# Side-chain changes in a minibinder against an N-acetyltransferase domain-containing protein

The target was an N-acetyltransferase domain-containing protein, modelled with this sequence: MKEGVIIRRMIKADIEHISQAFIHQRWPGRKDILTSYFQDQENGERDVLVVESDGLVAGYITILPAAKHGPFVGVYPELSDFNVFEPFRNRGIGNQLLEEAEKRVRLLSEFVTLGVGLHSGYGPAQRLYVKRGYIPDGSGIWFRDQPLAPYSSCENNDDLVLYFSKRLNREIQ

The starting minibinder had this sequence: MTFEELAQIARDAFAAGTLGERFDIDDGSWYTLDADGRRYELFHDARTGKLYLFRYDRRNHLSRSEL

In silico complex, binder last:
Amino acid sequence: MKEGVIIRRMIKADIEHISQAFIHQRWPGRKDILTSYFQDQENGERDVLVVESDGLVAGYITILPAAKHGPFVGVYPELSDFNVFEPFRNRGIGNQLLEEAEKRVRLLSEFVTLGVGLHSGYGPAQRLYVKRGYIPDGSGIWFRDQPLAPYSSCENNDDLVLYFSKRLNREIQ
Amino acid sequence: MTFEELAQIARDAFAAGTLGERFDIDDGSWYTLDADGRRYELFHDARTGKLYLFRYDRRNHLSRSEL
């Protein structure tokens, strides 16, 4: 078996392989969610990119051709549920996966969107997205899938989200 | 419900042995907690004694917190 990084679409066997990767790092296996992702891909409602490193699943990201959350629901594609498993971090794999996802989205749209949580647990993701050219989309803070009014109180939990966008283009060869 | 309130419910239930479905592995145990109409998952690391709470957001994204 040869070394290397391969990025490909999710196959049915990945439900178990990704679930086991979560379990090995002592996270829930998430089989129900992964099964629904595969079904969505079969139905054309989601594309799931899986990255392998040395024959092992190293991470994944999902692509919604039409956003399900944020201010661009149904308008622009959305990247969602981006994961690089702990043994494979700090090897540039996350950046490669985002790059491939953006290439795929560019076939559909000049823009790609995503939502990122605001509490400190999302700090590394926030930094990565900014470094890749994502900027806040201008809609402000969202809580529980609705814009949060200025001066309102809310829980600083995982439902507190900032939406980003990035213009995609193939300028300059 | 605030995260601090949920965390305290989880710690209390763990200490009282009233967490839900238990599943043991070599180095710890998984549990469930139903609160506020949602299901949460916990992992107790037997080697370190640490208790972790897992939460899903409305987008089904998963996060982990040490309790």
């Amino acid at each position: 078996m040869k070394e290397g990084v391969i990025i490909r679409r999710m196959i049915k066997a990945d439900i178990e392989h990704i679930s086991q990767a979560f379990i090995h790092q002592r996270w829930p296996g998430r089989k129900d969610i992964l099964t629904s992702y595969f079904q969505d891909q079969e139905n054309g409602e989601r594309d799931v990119l899986v990255v392998e490193s040395d024959g092992l699943v190293a991470g994944y990201i999902t692509i919604l051709p039409a956003a399900k959350h944020g201010p661009f629901v149904g308008v622009y594609p959305e990247l969602s549920d981006f994961n690089v498993f702990e043994p494979f971090r700090n090897r540039g794999i996350g950046n490669q996966l985002l790059e491939e996802a953006e290439k795929r989205v560019r076939l559909l749209s000049e823009f790609v969107t995503l939502g990122v949580g605001l509490h400190s647990g999302y700090g590394p993701a926030q930094r990565l997205y900014v470094k890749r050219g994502y900027i806040p989309d201008g809609s402000g803070i969202w809580f529980r899938d609705q814009p949060l009014a200025p001066y309102s109180s809310c829980e600083n939990n995982d439902d507190l989200v900032l939406y980003f966008s990035k213009r995609l283009n193939r300028e300059i060869q | 419900m605030t995260f601090e309130e949920l965390a305290q419910i989880a710690r209390d239930a763990f200490a009282a042995g009233t967490l839900g479905e238990r599943f043991d592995i070599d180095d710890g145990s998984w549990y469930t907690l139903d609160a506020d109409g949602r299901r949460y998952e916990l992992f107790h690391d037997a080697r370190t004694g640490k208790l972790y709470l897992f939460r899903y957001d409305r987008r089904n994204h998963l996060s982990r917190s040490e309790l």

All structures and outcomes described here were computed predictions, and binding was never measured.

## The binder's sheet and target Trp27 and Pro28

The first variant placed isoleucine at both Glu41 and Phe54, on the binder's third and fourth strands, and was predicted to destabilize the complex greatly. In the starting design, both residues lay against target Pro28, and Phe54 also met target Trp27. The variant could not be placed reliably on the target. A branched aliphatic group may cover these two rings less well than phenylalanine does, although the two changes were not separated.

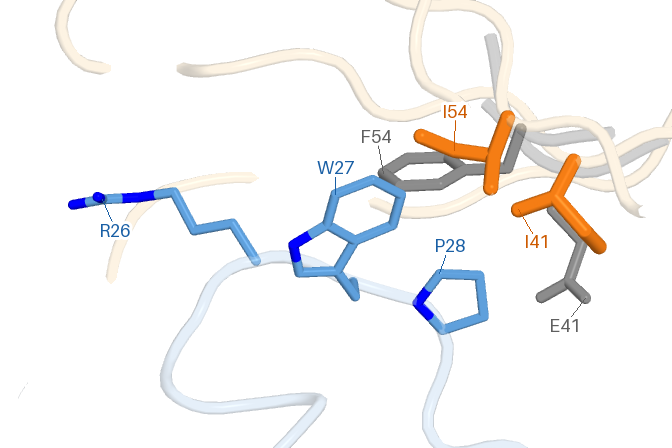
Isoleucine in place of binder Phe54 and Glu41 near target Arg26, Trp27 and Pro28, with old side chains in gray, new ones in orange and target residues in blue. Each close-up shows one of several predicted models, with close polar atoms joined by dashes; a bond that most other predictions lack is treated as absent in the text.

Introducing tyrosine in place of Glu41 and valine in place of Leu62 lowered the binder's predicted affinity. Leu62, on the fifth strand, had reached target Trp27, Pro28 and Arg30. Valine is shorter and might not span that surface, while tyrosine might crowd target Pro28, but there was no dependable model of the complex in which to check either idea.

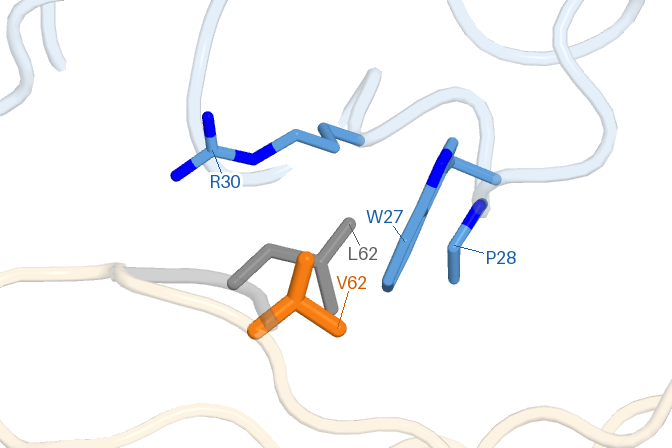
Valine in place of binder Leu62, with target Trp27, Pro28 and Arg30.

With tyrosine in place of Leu62 and glycine in place of Arg64, the binder was expected to hold the target much less tightly. Both original residues had touched target Trp27 from the fifth strand, and their replacements' contacts were uncertain. Glycine removes the side chain and tends to weaken strands, and tyrosine may have been too bulky for the leucine site.

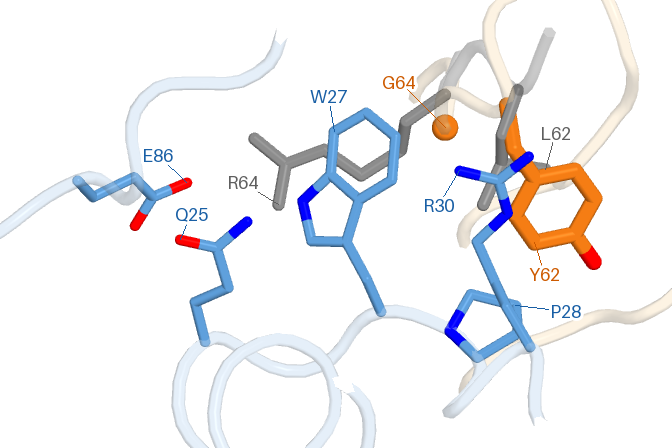
Tyrosine in place of binder Leu62 and glycine in place of Arg64, overlaid on the earlier pose near target Trp27, Pro28, Arg30 and Glu86.

## The binder's amino terminus, fifth strand and adjoining loop

Lysine in place of binder Thr2 moved predicted binding downward. Thr2, in the amino-terminal loop, had formed a backbone hydrogen bond to target Glu155. A positive side chain might seem suited to that acidic neighbour, yet the variant's position on the target was uncertain. The original contact did not explain the loss.

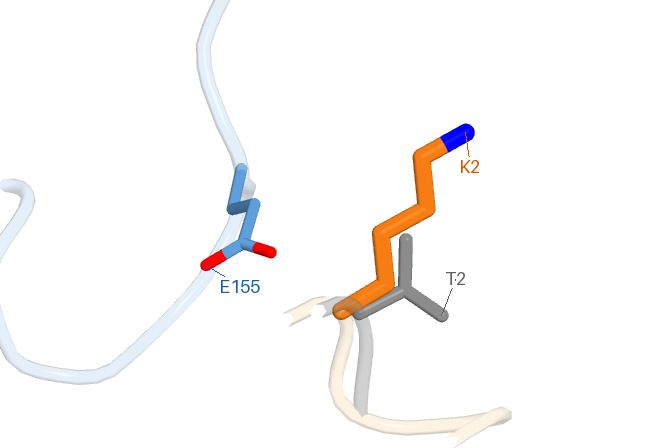
Lysine in place of binder Thr2, overlaid on the earlier pose beside target Glu155.

Lysine in place of binder Arg59, combined with histidine in place of Arg64, strongly destabilized the modelled complex. From the loop before the fifth strand, Arg59 had contacted target His69 and Val161 and hydrogen-bonded to the backbone of target Gly115. No reliable arrangement emerged for the variant. Lysine keeps the charge but lacks arginine's flat guanidinium group, and histidine may have fallen short of target Trp27, so either could have contributed.

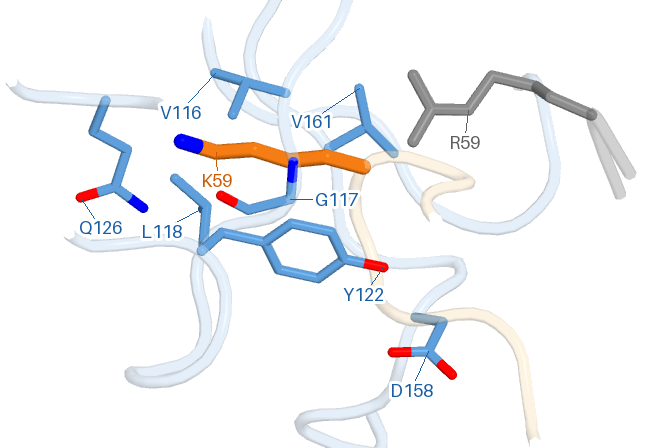
Lysine in place of binder Arg59, overlaid on the earlier pose near target Val116, Gly117, Tyr122, Asp158 and Val161.

Histidine in place of Asn60 and lysine in place of Leu62 reduced the binder's computed affinity. Asn60, on the fifth strand, had made a backbone hydrogen bond to target Arg30. The new contacts could not be assigned with confidence. One plausible cost was putting a positive charge where leucine had rested against target Trp27 and the likewise positive Arg30.

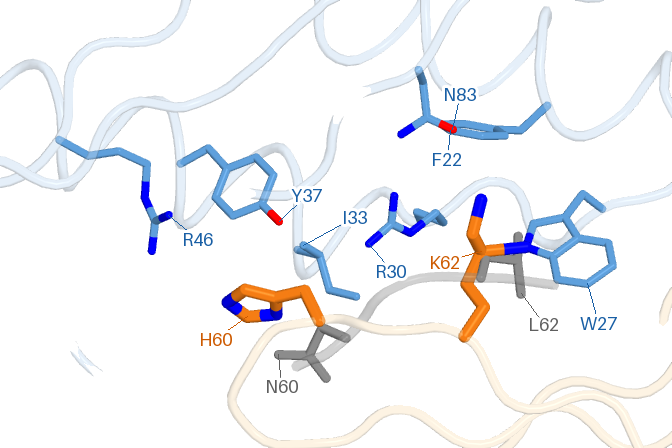
Lysine in place of binder Leu62 and histidine in place of Asn60, with target Phe22, Trp27, Arg30 and Ile33.

With serine in place of Thr2 and tyrosine in place of Glu41, the binder was predicted to bind far less tightly. Whether the contacts with target Glu155 and Pro28 survived was unclear, because the complex was poorly defined. Both variants containing Tyr41 had lost ground, which suggested a poor fit for the large ring, although each carried a second change. The starting design remained the current lead.

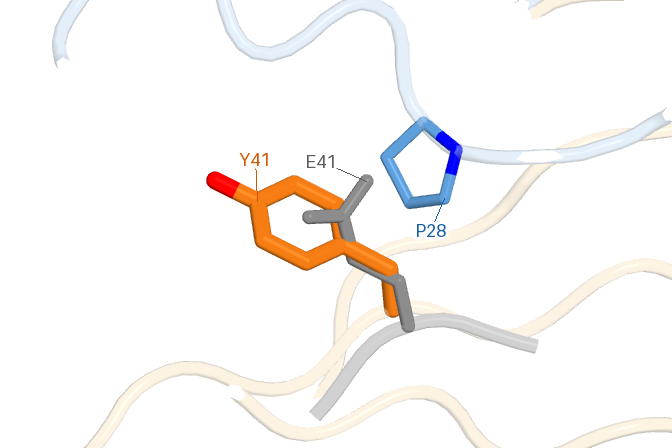
Tyrosine in place of binder Glu41, beside target Pro28.

## Around the target's Arg26 loop

Glutamine in place of Phe43, on the binder's third strand, shifted predicted binding upward. Phenylalanine had lain against target Arg26, whereas glutamine only grazed it. Elsewhere, salt bridges appeared between binder Asp45 and target Arg26 and between binder Arg58 and target Asp145. These may have outweighed the loss of contacts with target Asp81 and Asp158 and the approach of binder Asp36 to the similarly charged target Glu155. This variant became the current lead.

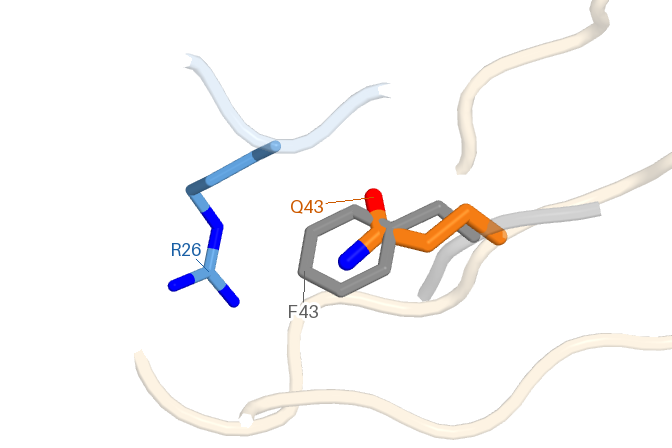
Glutamine in place of binder Phe43, beside target Arg26.

Asparagine in place of binder Met1 and tryptophan in place of Asp26 were predicted to destabilize the complex severely. Both positions lay in loops, where Met1 had made a backbone hydrogen bond to target Glu155 and Asp26 had just brushed target Ile23. Tryptophan could in principle add nonpolar contact there, but the variant had no well-defined placement, and the sparse original contacts did not account for so large a decline.

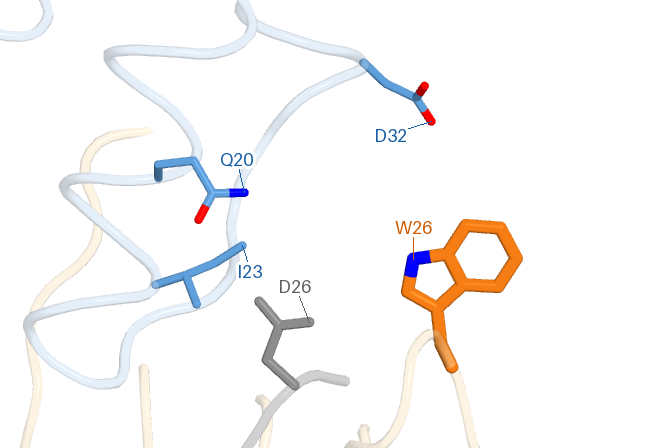
Tryptophan in place of binder Asp26, overlaid on the earlier pose near target Gln20, Ile23 and Asp32.

Introducing phenylalanine in place of Trp30 and methionine in place of Leu62 raised the binder's predicted affinity. On the second strand, Phe30 kept tryptophan's contacts with target Arg26, Trp27 and Pro28. Met62 kept those of leucine and also reached target Phe22, although binder Arg58 lost its packing against target Asp145 and Asp159. Methionine's flexible, unbranched chain may fit this aromatic patch better, but neither change was tested alone. Both were carried forward.

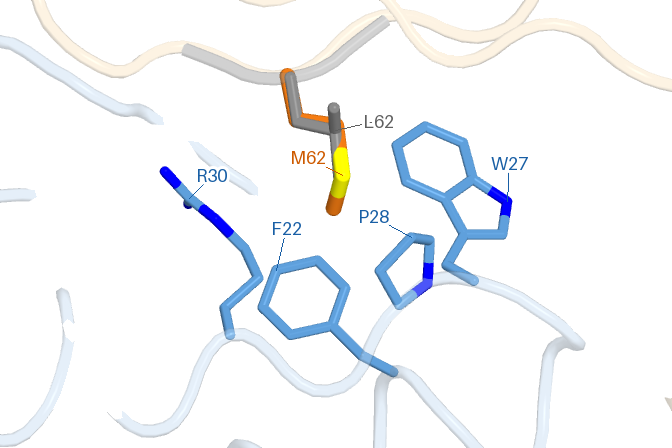
Methionine in place of binder Leu62, with target Phe22, Trp27, Pro28 and Arg30.

With tryptophan back in place of Phe30 and aspartate in place of Arg47, the binder was expected to bind less tightly than the current lead. Tryptophan met the same target residues as phenylalanine. Arg47, in a binder loop, had leaned on target Arg26 despite their like charges, while aspartate made no lasting contact. Reversing the charge thus produced no salt bridge, and the decline could have reflected the lost packing, the larger ring or both.

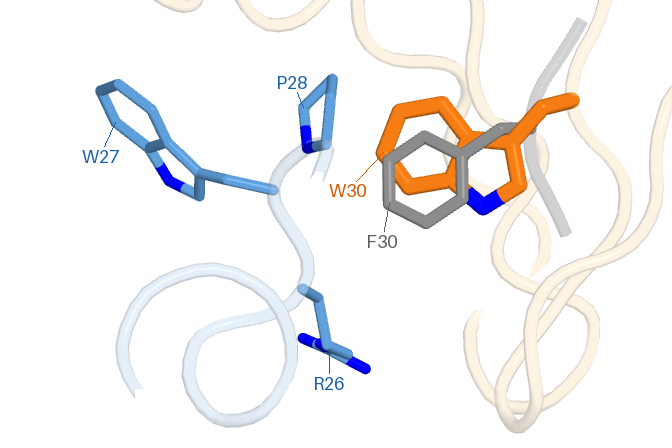
Tryptophan in place of binder Phe30, with target Arg26, Trp27 and Pro28.

## The binder's central strands and Arg58 loop

Phenylalanine in place of binder Gln43, together with threonine in place of Arg59, moved computed binding upward. Phe43 again rested on target Arg26. Thr59 kept the contact with target His69 and exchanged target Gly115 and Val161 for Ser80. Binder Tyr56 and His61 gained packing against target Ile33 and Asp81, respectively, while binder Arg47 stopped packing against target Arg26. Since glutamine had earlier outperformed phenylalanine, threonine was the likelier source of the gain, though the surrounding sequence now differed. Both changes entered the current lead.

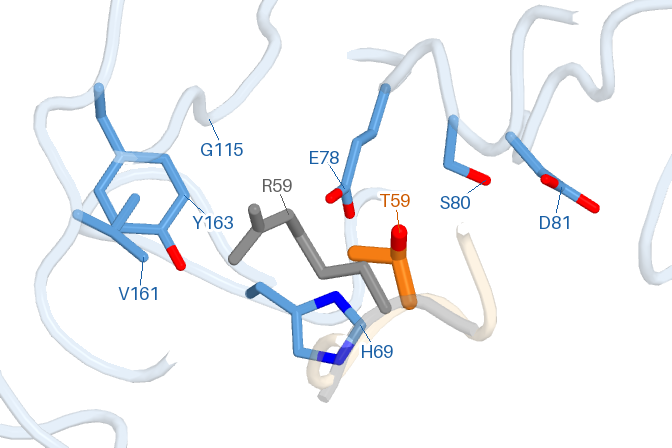
Threonine in place of binder Arg59, with target His69, Ser80, Gly115 and Val161.

Methionine in place of binder Phe54 and lysine in place of Arg58 greatly destabilized the predicted complex. Phe54 had covered target Trp27 and Pro28, and Arg58 had lain against target Arg144, Asp145 and Asp159, forming a salt bridge with Asp145. The variant could not be positioned with confidence. Because one change preserved hydrophobicity and the other charge, side-chain shape probably mattered at one or both sites.

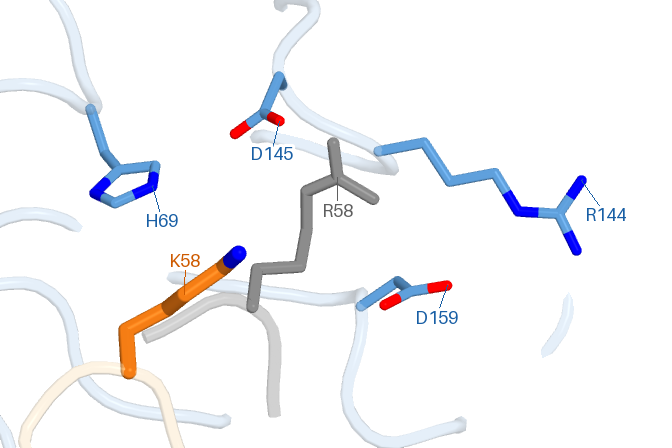
Lysine in place of binder Arg58, overlaid on the earlier pose near target His69, Arg144, Asp145 and Asp159.

Tryptophan in place of Phe43 and isoleucine in place of Arg64 sharply lowered the binder's modelled affinity. The original residues had contacted target Arg26 and Trp27, respectively, and the new geometry was unreliable. Glycine, histidine and isoleucine at binder position 64 had each accompanied a large loss. This was consistent with a need for arginine's long side chain beside the tryptophan ring, although none of those changes was isolated.

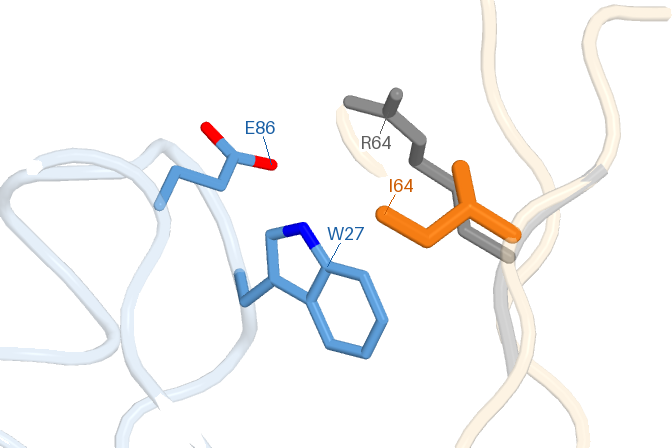
Isoleucine in place of binder Arg64, overlaid on the earlier pose near target Trp27 and Glu86.

## Target Asp158, Asp159 and the interface rim

With phenylalanine in place of Arg38 and serine in place of Phe43, both on the third strand, the binder was predicted to bind much less tightly. Arg38 had formed a salt bridge with target Asp159 while lying near the positive target Arg144. Phe38 lost that bridge and scarcely reached Arg144, and Ser43 made only a glancing contact with target Arg26. New contacts from binder Asp26, Arg47 and Asp57 did not compensate. As glutamine had been tolerated at position 43, the missing salt bridge was a plausible cause.

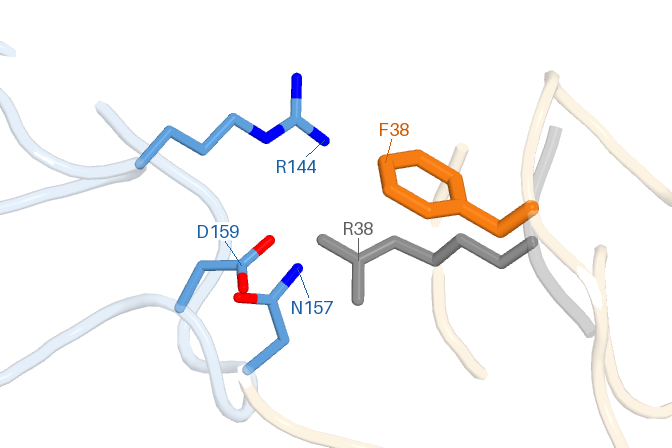
Phenylalanine in place of binder Arg38, with target Arg144, Asn157 and Asp159.

Tyrosine in place of binder Arg55 and isoleucine in place of His61 sent predicted binding steeply downward. On the fourth strand, Tyr55 still touched target Asp158 but lacked arginine's salt bridge to it. On the fifth, Ile61 gave up histidine's hydrogen bond to target Asp81 and lay against target Tyr122. Binder Arg58 and Asn60 also lost some packing, while Tyr56 gained some. The two target aspartates appeared to favor charged or hydrogen-bonding partners over simple packing.

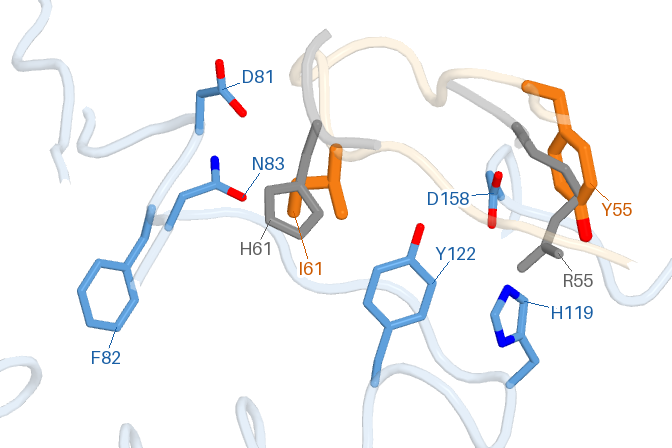
Isoleucine in place of binder His61 and tyrosine in place of Arg55, with target Asp81, Tyr122 and Asp158.

Asparagine in place of both Arg39 and Glu41, on the binder's third strand, destabilized the computed complex. Position 39 had no persistent target contact before or after, and position 41 stayed against target Pro28, so the contacts offered no explanation. Asparagine's low preference for strands may have weakened the sheet itself.

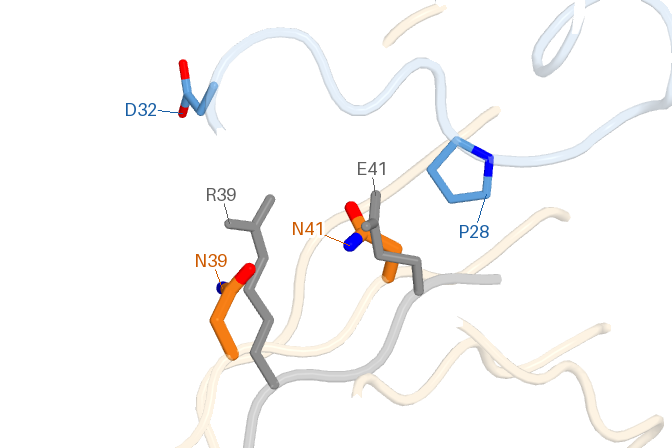
Asparagine in place of binder Glu41 and Arg39, with target Pro28 and Asp32.

Introducing threonine in place of Ile25, on the binder's first strand, left predicted affinity about the same. Isoleucine had contacted target Arg26, whereas threonine only skimmed target Ile23. Binder Phe23 and Arg47 gained contacts with target Ile23 and Arg26, respectively, perhaps offsetting the loss. The change was not carried forward.

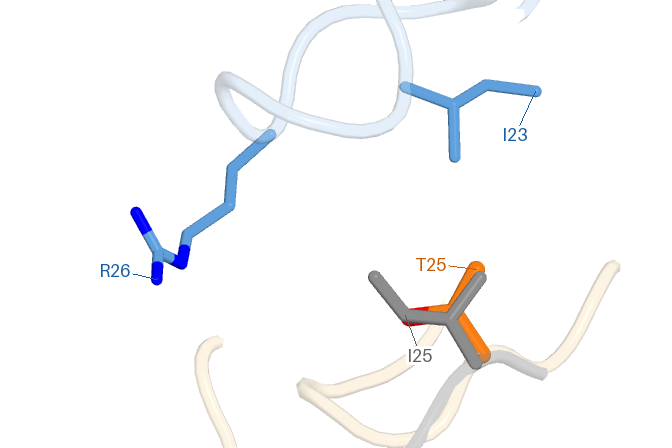
Threonine in place of binder Ile25, with target Ile23 and Arg26.

With arginine in place of Asp57, on the fourth strand, the binder was expected to bind far less tightly. Aspartate had made only marginal contact with target Tyr122 and Asp158. Arginine lay against Asp158 and hydrogen-bonded to its backbone, and binder Ser63 gained a hydrogen bond to the same residue. However, binder Met1 lost its bond to target Glu155, and binder Arg58 and Thr59 lost packing against target Arg144 and Ser80. Accommodating the long side chain may have displaced the adjacent loop.

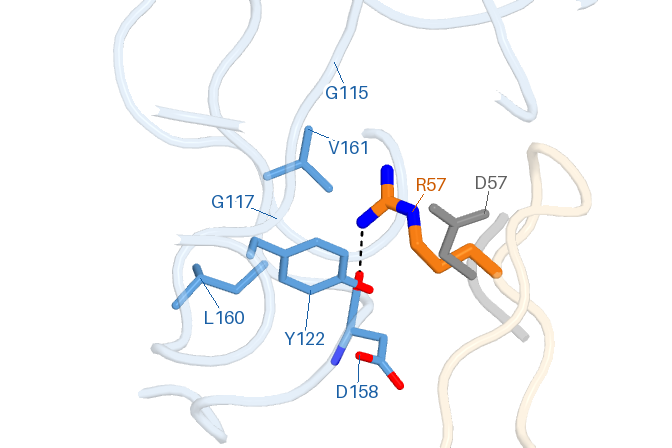
Arginine in place of binder Asp57, with target Tyr122, Asp158, Leu160 and Val161.

## The interface as a whole

The best design carried phenylalanine in place of Trp30, threonine in place of Arg59 and methionine in place of Leu62, with Phe43 restored. It was predicted to bind far better than the starting design, and its interface was modelled with confidence.

Its sequence was: MTFEELAQIARDAFAAGTLGERFDIDDGSFYTLDADGRRYELFHDARTGKLYLFRYDRTNHMSRSEL

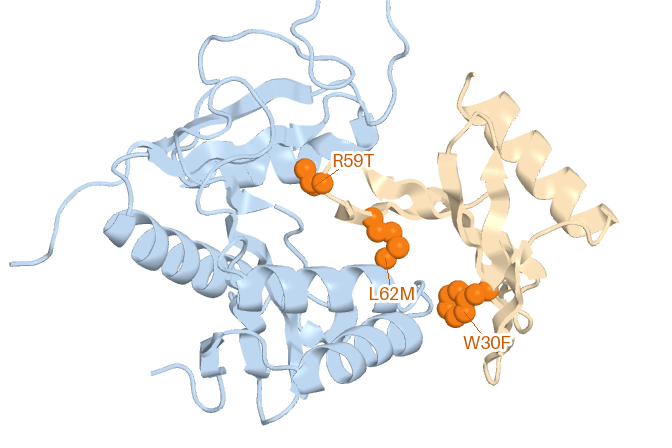
The whole final complex, with the target in pale blue, the binder in pale orange and side chains that differ from the start as orange spheres.

The predictions favored a binder sheet that covered target Arg26, Trp27 and Pro28, with phenylalanine at binder positions 30 and 54, a flexible methionine at 62 extending to target Phe22, and arginine at 64 against target Trp27. Around this patch they favored complementary polar groups: binder Asp27 for target Arg26, binder His61 for target Asp81, and binder Arg38, Arg55 and Arg58 for target Asp159, Asp158 and Asp145, respectively. A small polar threonine suited binder position 59, while position 43 accepted phenylalanine or glutamine and position 25 isoleucine or threonine.

The predictions disfavored replacing those binder arginines or Phe54, putting valine, tyrosine or lysine at 62, and exchanging Glu41 for isoleucine, tyrosine or asparagine. These preferences rested on paired changes and were therefore tentative. The clearest changes to avoid, each tested alone, were lysine at binder position 2 and arginine at 57, where adding a positive charge near an acidic target residue weakened predicted binding.